Mutating a minibinder against CheD

The target was the probable chemoreceptor glutamine deamidase CheD, from bacteria.

Target sequence: MQNIIDVNTGDVKVSCGGEVLRSLALGSCIAVVAYDPASGAGGIAHIMLPGMAPENARLSGTFYAEDAISNMLELFSEAGTDTGNLEVFLVGAANVLKRHDDTICEANINSVLKIMDEKGINVVSSFLGGTERKRVYLDTSSGSVFCSQGDDSDMITLRGPGQNADFVSYI

Starting binder sequence: SEEKYYEIIDTLATSAWEIAFLRENNNEKGAEDSKNGLLRYAEEKKDPSFQKRVKKGLKKVDKASLEEGFKLMDEYMKEV

All structures and binding changes described here were computed, not measured.

Trial 1 combined Glu18Tyr, Gly30Lys, Ser34Leu and Gly37Ser, and the variant was predicted to bind the target better. Binder position 18, in helix 1, gave up a salt bridge to target Arg99 and a backbone hydrogen bond to Ile104, but still packed against Ile104. In helix 2, Leu34 lay against both target residues, Ser37 hydrogen-bonded to Arg99, and Lys30 formed a salt bridge with target Asp102. Binder Glu3 also gained a hydrogen bond to the backbone of target Ala25. No mutation could be credited alone, and all four entered the working design.

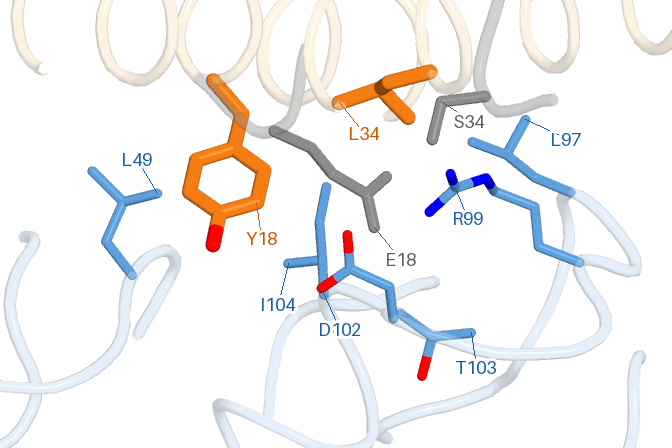
Glu18Tyr and Ser34Leu near target Arg99, Asp102 and Ile104, with old side chains gray, new ones orange and target residues blue. These views use one predicted model apiece and draw its polar contacts as dashes; some don't hold up in repeat predictions, and the text doesn't count them.

Trial 2 evaluated Asp33Ser, and the prediction was favorable. In helix 2, the aspartate had only brushed target Arg99, whereas the serine made two hydrogen bonds to it, one involving backbone. A small hydroxyl group apparently suited this spot better than a poorly placed negative charge. The mutation was kept.

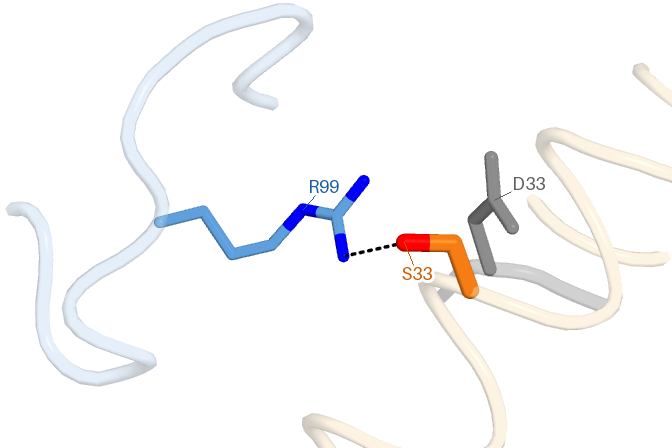
Asp33Ser beside target Arg99.

Binding was next evaluated in trial 3 for Thr14Ile, Tyr18Ile, Lys30Arg and Leu38Phe, which together hurt predicted binding severely. Binder Thr14 had packed against target Met48 and Ile104, Tyr18 against Asp102 and Ile104, and Lys30 against Asp102, while Leu38 had grazed Leu97. Isoleucine could not supply the tyrosine's hydrogen bond to Asp102, but the variant could not be placed reliably on the target, so the cause stayed unknown. It was discarded.

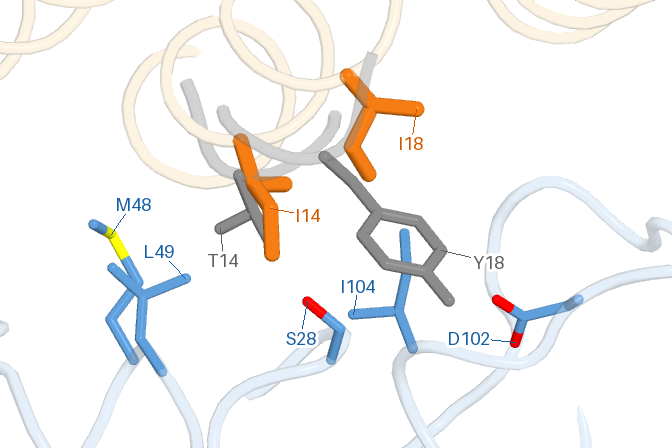
Thr14Ile and Tyr18Ile with target Met48, Asp102 and Ile104.

After Glu3Trp and Ser33Gln in trial 4, modelled binding was sharply reduced. Near the start of helix 1, Glu3 had formed salt bridges with target Arg133 and Arg135, hydrogen-bonded to the Ala25 backbone and packed against Leu24. Tryptophan merely rested on Arg135. Gln33 lost the serine's hydrogen bonds to target Arg99, and binder Ser37 lost its own. Two polar anchors had gone at once, and either could have mattered. Neither mutation was kept.

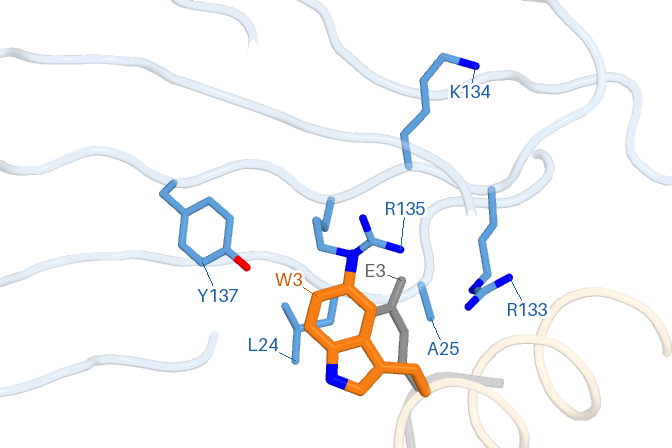
Glu3Trp with target Ala25, Arg133 and Arg135.

Trial 5 paired Leu22Pro with Leu34Lys, which greatly weakened predicted affinity. Binder position 22 made no lasting target contact before or after, but proline lacks the backbone hydrogen that a helix needs and may have distorted helix 1. Lys34 still lay against target Arg99, now putting two positive charges together. The binder shifted, and its Glu3 stopped packing on target Ala25 and Arg133. The working design stayed as it was.

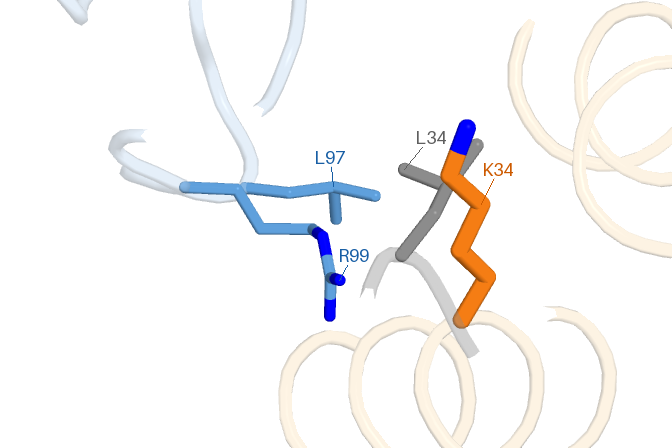
Leu34Lys beside target Leu97 and Arg99.

Trial 6 made the single mutation Tyr18Lys, and this variant was expected to bind much worse. The tyrosine had packed against target Asp102 and Ile104 and hydrogen-bonded to Asp102. Lysine kept the Ile104 contact, but bonded to target Ser28 and did not pair with the aspartate. Farther along the helix, binder Glu3 lost its hold on target Ala25. The broad, rigid ring probably helped seat helix 1 in a way that a flexible chain could not. Tyr18 was retained.

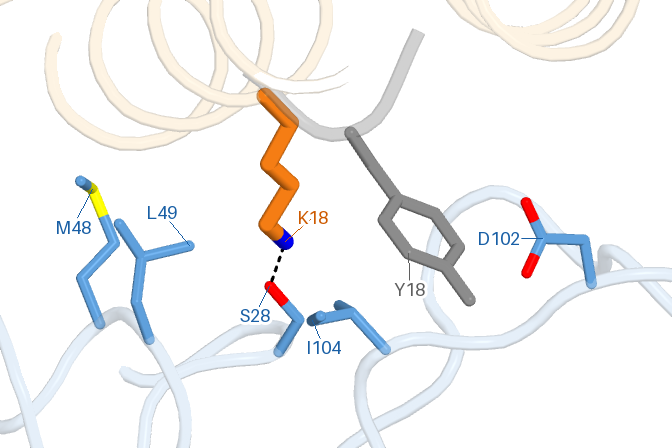
Tyr18Lys among target Ser28, Asp102 and Ile104.

Trial 7 evaluated Asp10Thr and Phe70Ile, and the computed effect was favorable. In helix 1, Asp10 had hydrogen-bonded to target Thr9, while Thr10 only grazed Thr9, Ala25 and Met48. In helix 4, Phe70 had packed on target Leu59, while Ile70 lightly touched Pro54 and Tyr64. The gains lay elsewhere, as binder Met73 reached target Leu49 and binder Met77 reached target Met48. The substitutions may have let helix 4 settle against this hydrophobic patch. Both joined the working design.

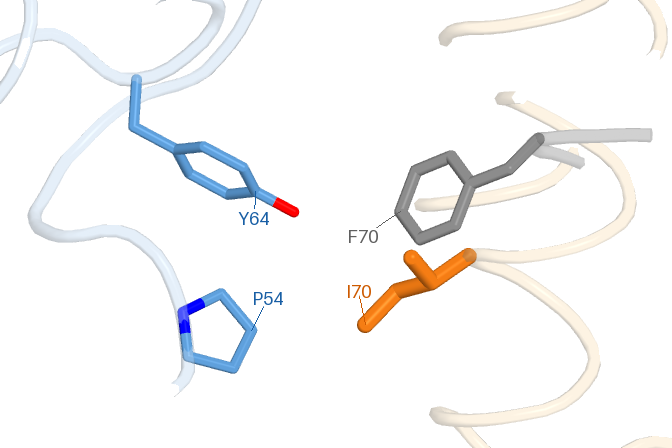
Phe70Ile near target Pro54 and Tyr64, with the old binder overlaid on the new pose.

Trial 8 tested Glu3Tyr, Ala13Ile, Thr14Leu and Ile70Ala, which did great harm to predicted binding. Tyrosine removed the charge with which Glu3 had paired with target Arg133 and Arg135. Bulkier side chains replaced binder Ala13 and Thr14, which had sat by target Met48 and Ile104 respectively, and alanine shortened the lightly engaged Ile70. No dependable arrangement of the complex emerged, so lost charge and crowding remained only guesses. All four were dropped.

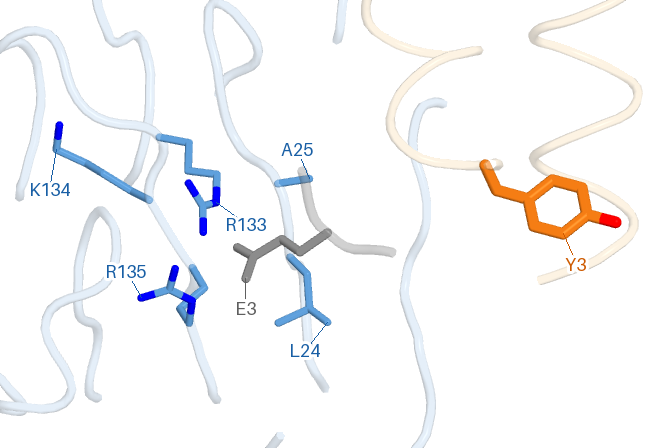
Glu3Tyr near target Arg133 and Arg135, with the variant overlaid on the earlier design's pose.

After Glu3Thr, Glu7Trp, Glu44Asp and Asp74Ser in trial 9, modelled binding fell steeply. Thr3 kept none of the glutamate's contacts. Trp7 spread over target Ala25, Val96 and Arg133 but could not form a salt bridge with Arg133. Asp44, in helix 2, was one carbon shorter than the glutamate and no longer reached target Lys98, while Ser74 lost faint contacts around target Phe63. The added packing seemingly could not pay for so many lost charge pairs, and the variant was set aside.

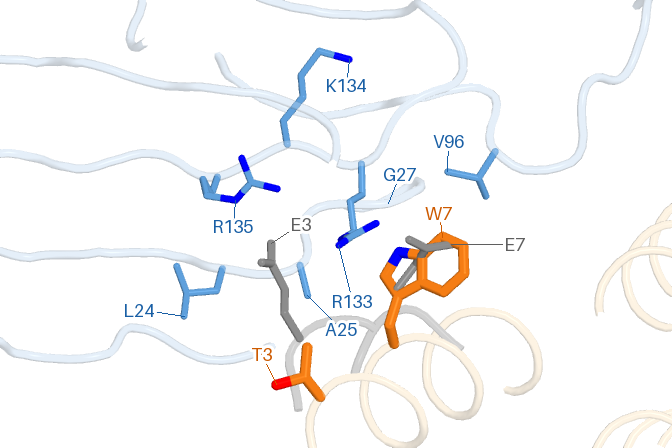
Glu7Trp and Glu3Thr with target Ala25, Val96, Arg133 and Arg135.

Trial 10 introduced Thr11Val and Lys78Ile, which weakened predicted affinity. Valine has nearly the shape of threonine, and it packed on target Leu97 from helix 1 as before. Ile78 grazed target Leu59 from helix 4, where the lysine had made no lasting contact, and binder Trp17 gained packing on target Pro50. These contacts did not explain the decline. Neither mutation was carried forward.

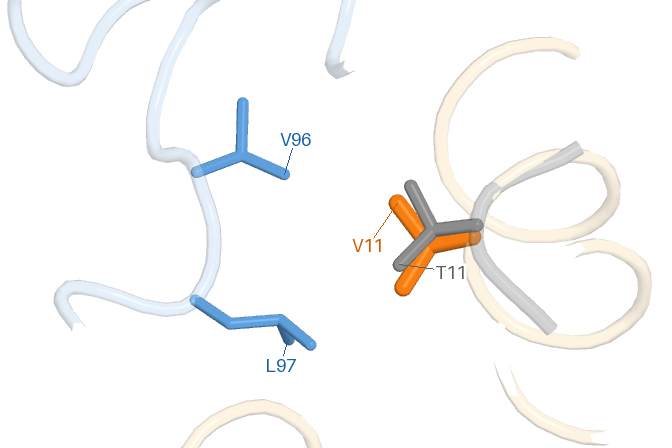
Thr11Val beside target Val96 and Leu97.

Trial 11 made the mutation Met77Gln, and the variant was predicted to bind worse. From helix 4, the methionine had packed against target Thr9, Met48 and Phe63. Glutamine kept only a slight touch on Thr9, and binder Met73 lost target Leu49. The two side chains are similar in length, so the polar amide was probably what fitted this largely hydrophobic surface poorly. Met77 stayed.

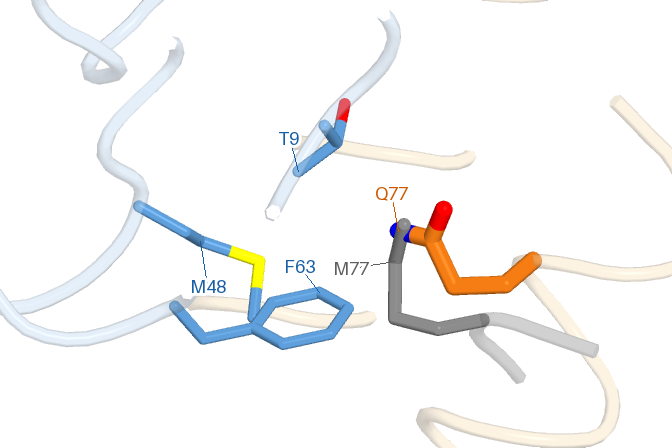
Met77Gln with target Thr9, Met48 and Phe63.

Trial 12 evaluated Glu7Ala, and the prediction was unfavorable. The glutamate had packed against target Arg133 and formed a salt bridge with it, whereas alanine touched only target Ala25. Binder Glu3, one helical turn away, also lost its hydrogen bond to the Ala25 backbone. The two glutamates appeared to work together in holding this end of helix 1, and Glu7 was retained.

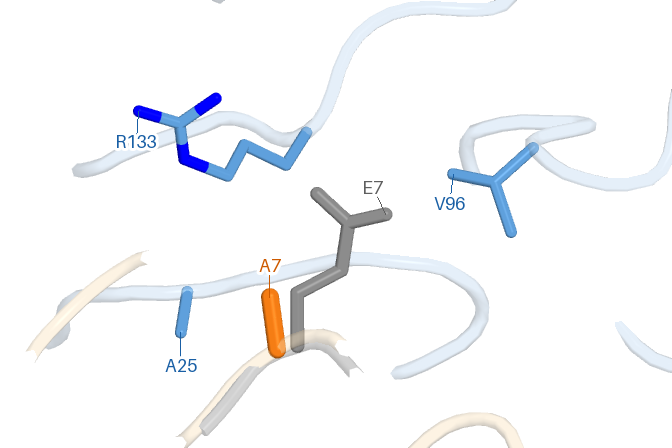
Glu7Ala with target Ala25, Val96 and Arg133.

Binding was evaluated in trial 13 for Glu7Tyr and Thr14His, which hurt it badly in the prediction. Like tryptophan earlier, Tyr7 covered target Ala25, Val96 and Arg133 at the price of the salt bridge. His14 kept the threonine's contact with target Ile104, added Ser28 and Met48, and hydrogen-bonded to the Met48 backbone. Yet binder Glu3 came away from target Ala25. The larger side chains may have made local contacts while displacing a more valuable anchor. Both were rejected.

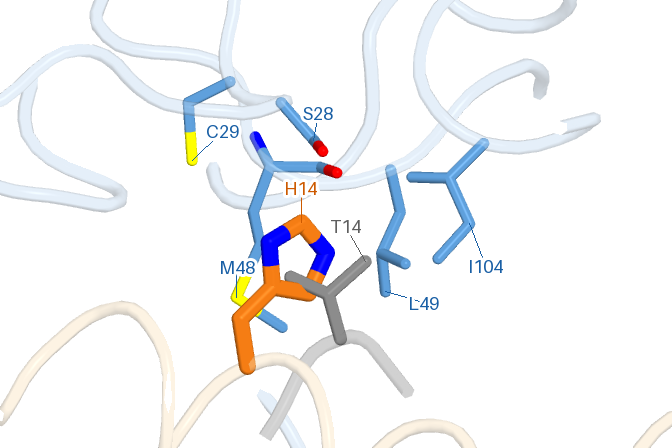
Thr14His among target Ser28, Met48 and Ile104.

After Leu34Phe, Glu44Asn, Lys71Ser and Met73Lys in trial 14, computed binding was far lower. Phe34 extended its packing from target Arg99 to Leu97 and Ile104, and binder position 71 remained out of contact. Neutral Asn44, however, lost the salt bridge to target Lys98. Lys73 held only target Met48, where methionine had also covered Leu49 and Phe63. The lost pair and a charge on the hydrophobic patch were both plausible causes. The working design was unchanged.

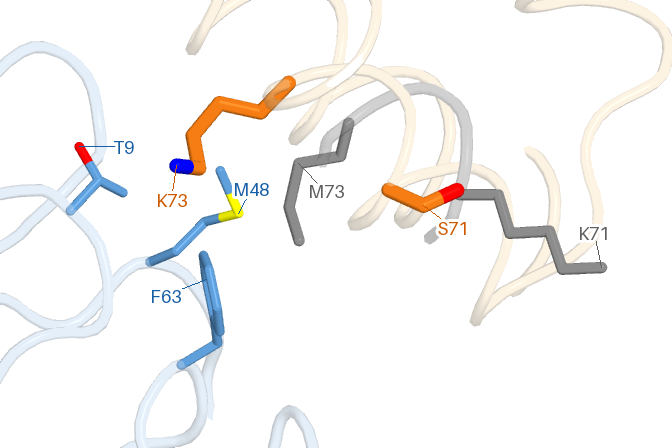
Met73Lys and Lys71Ser with target Thr9, Met48 and Phe63, the old binder overlaid on the new pose.

Trial 15 reversed a charge with Lys4Glu, which left predicted affinity about the same. The lysine, in helix 1, had formed a salt bridge with target Asp151, and the glutamate only brushed target Arg133. That bridge evidently contributed little, perhaps because water competes well for exposed charges. With nothing gained, Lys4 stayed.

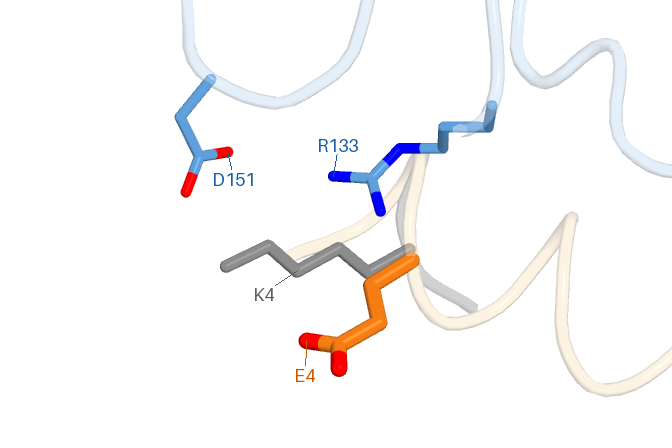
Lys4Glu near target Arg133 and Asp151.

Trial 16 combined Tyr6Ala and Leu22Lys, both in helix 1, and the variant was expected to bind better. Tyr6 had packed on target Ala25, which alanine scarcely reached. Lys22 formed a salt bridge with target Asp102 from a position that had made no lasting contact, while binder Lys30 stopped packing on that aspartate. The new pair may have helped, as may the removal of bulk at position 6, but the two were not separated. Both entered the working design.

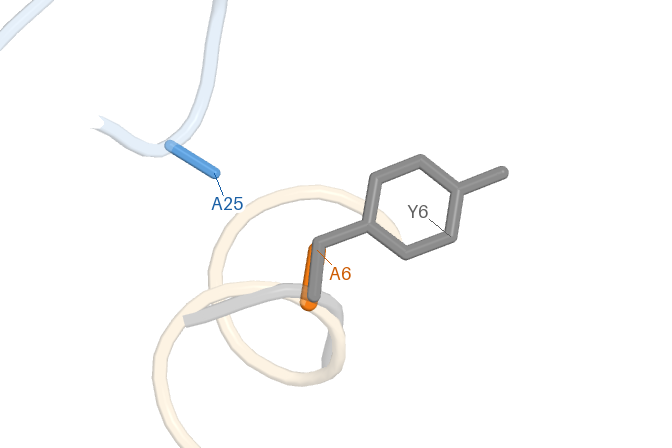
Tyr6Ala beside target Ala25.

Trial 17 evaluated Ser15Ile and Trp17Phe, and the prediction was strongly unfavorable. In helix 1, Trp17 had packed on target Leu49 and Tyr64 and hydrogen-bonded to Tyr64. Phenylalanine, whose ring has no hydrogen-bond donor, lay on Leu49 and Ile104 and lost Tyr64. Ile15 lost the serine's light contacts with target Leu97 and Ile104. The binder moved, again pulling its Glu3 from target Ala25. Either mutation could have unseated the helix, and neither was kept.

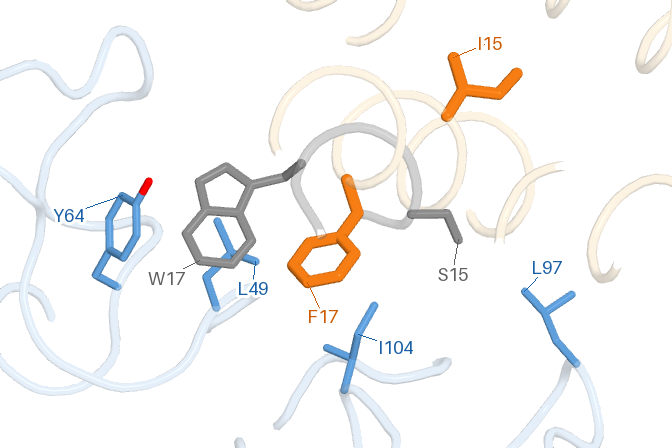
Trp17Phe and Ser15Ile with target Leu49, Tyr64, Leu97 and Ile104.

Trial 18 tested Glu7Ala with Leu34Met, which hurt modelled binding greatly. Ala7 lost the glutamate's packing on target Arg133, while Met34 kept target Arg99 and added Ile104. The binder shifted, separating its Trp17 from target Tyr64 and its Tyr18 from target Leu49. Glu7Ala had been unfavorable alone in an earlier working design, so it probably contributed, but the methionine's share was unknown. The variant was discarded.

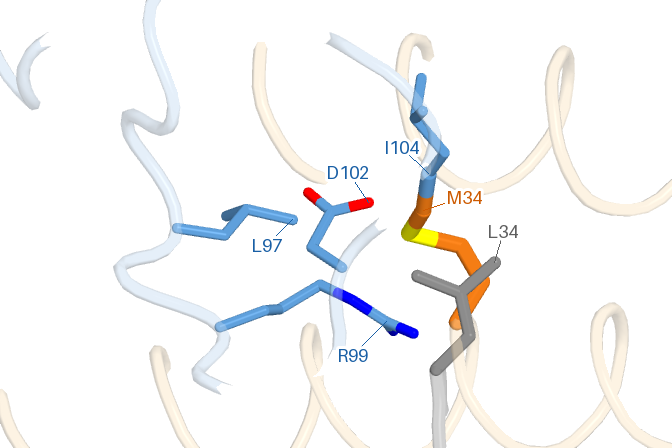
Leu34Met with target Leu97, Arg99 and Ile104.

The best design was therefore the one from trial 16, carrying Tyr6Ala, Asp10Thr, Glu18Tyr, Leu22Lys, Gly30Lys, Asp33Ser, Ser34Leu, Gly37Ser and Phe70Ile. It was predicted to bind far better than the starting design, with a confidently modelled interface.

Final binder sequence: SEEKYAEIITTLATSAWYIAFKRENNNEKKAESLKNSLLRYAEEKKDPSFQKRVKKGLKKVDKASLEEGIKLMDEYMKEV

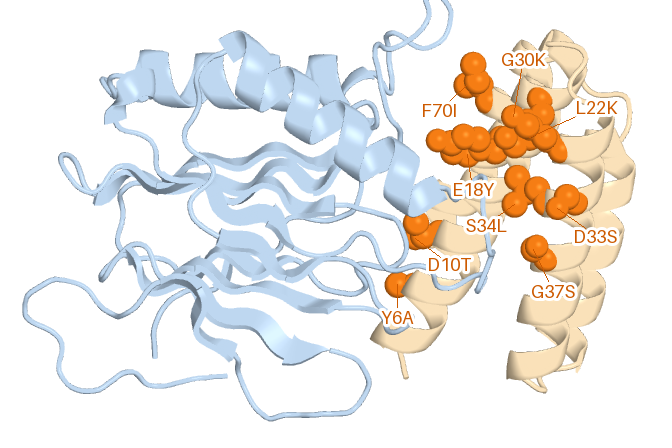
The final complex, with the target pale blue, the binder pale orange and side chains that differ from the start as orange spheres.

Overall, the predictions favored glutamates at binder positions 3 and 7, facing target Arg133 and Arg135, with Glu3 also bonded to the target's Ala25 backbone. Farther along helix 1, they favored a compact Thr14 against target Ile104, Trp17 against Leu49 and Tyr64, and Tyr18 against Leu49, Pro50 and Ile104. Binder Lys22 supplied a positive partner for target Asp102.

In helix 2, the favored arrangement surrounded target Arg99 with small hydrogen-bonding serines at 33 and 37 and a leucine at 34. Binder Tyr41, never varied, covered target Val96 and Leu97, and the long acidic Glu44 reached target Lys98. In helix 4, methionines at 73 and 77 suited the hydrophobic patch of target Met48, Leu49 and Phe63. Single mutations gave the clearest support for binder Glu7, Tyr18, Ser33 and Met77, and the other preferences were less certain.

The predictions argued against trading the acidic anchors for aromatic bulk, putting polar or charged groups on the hydrophobic patch, and placing lysine at binder position 18 or, less certainly, 34. Extra local contacts did not rescue variants in which helix 1 lost its hold on the target.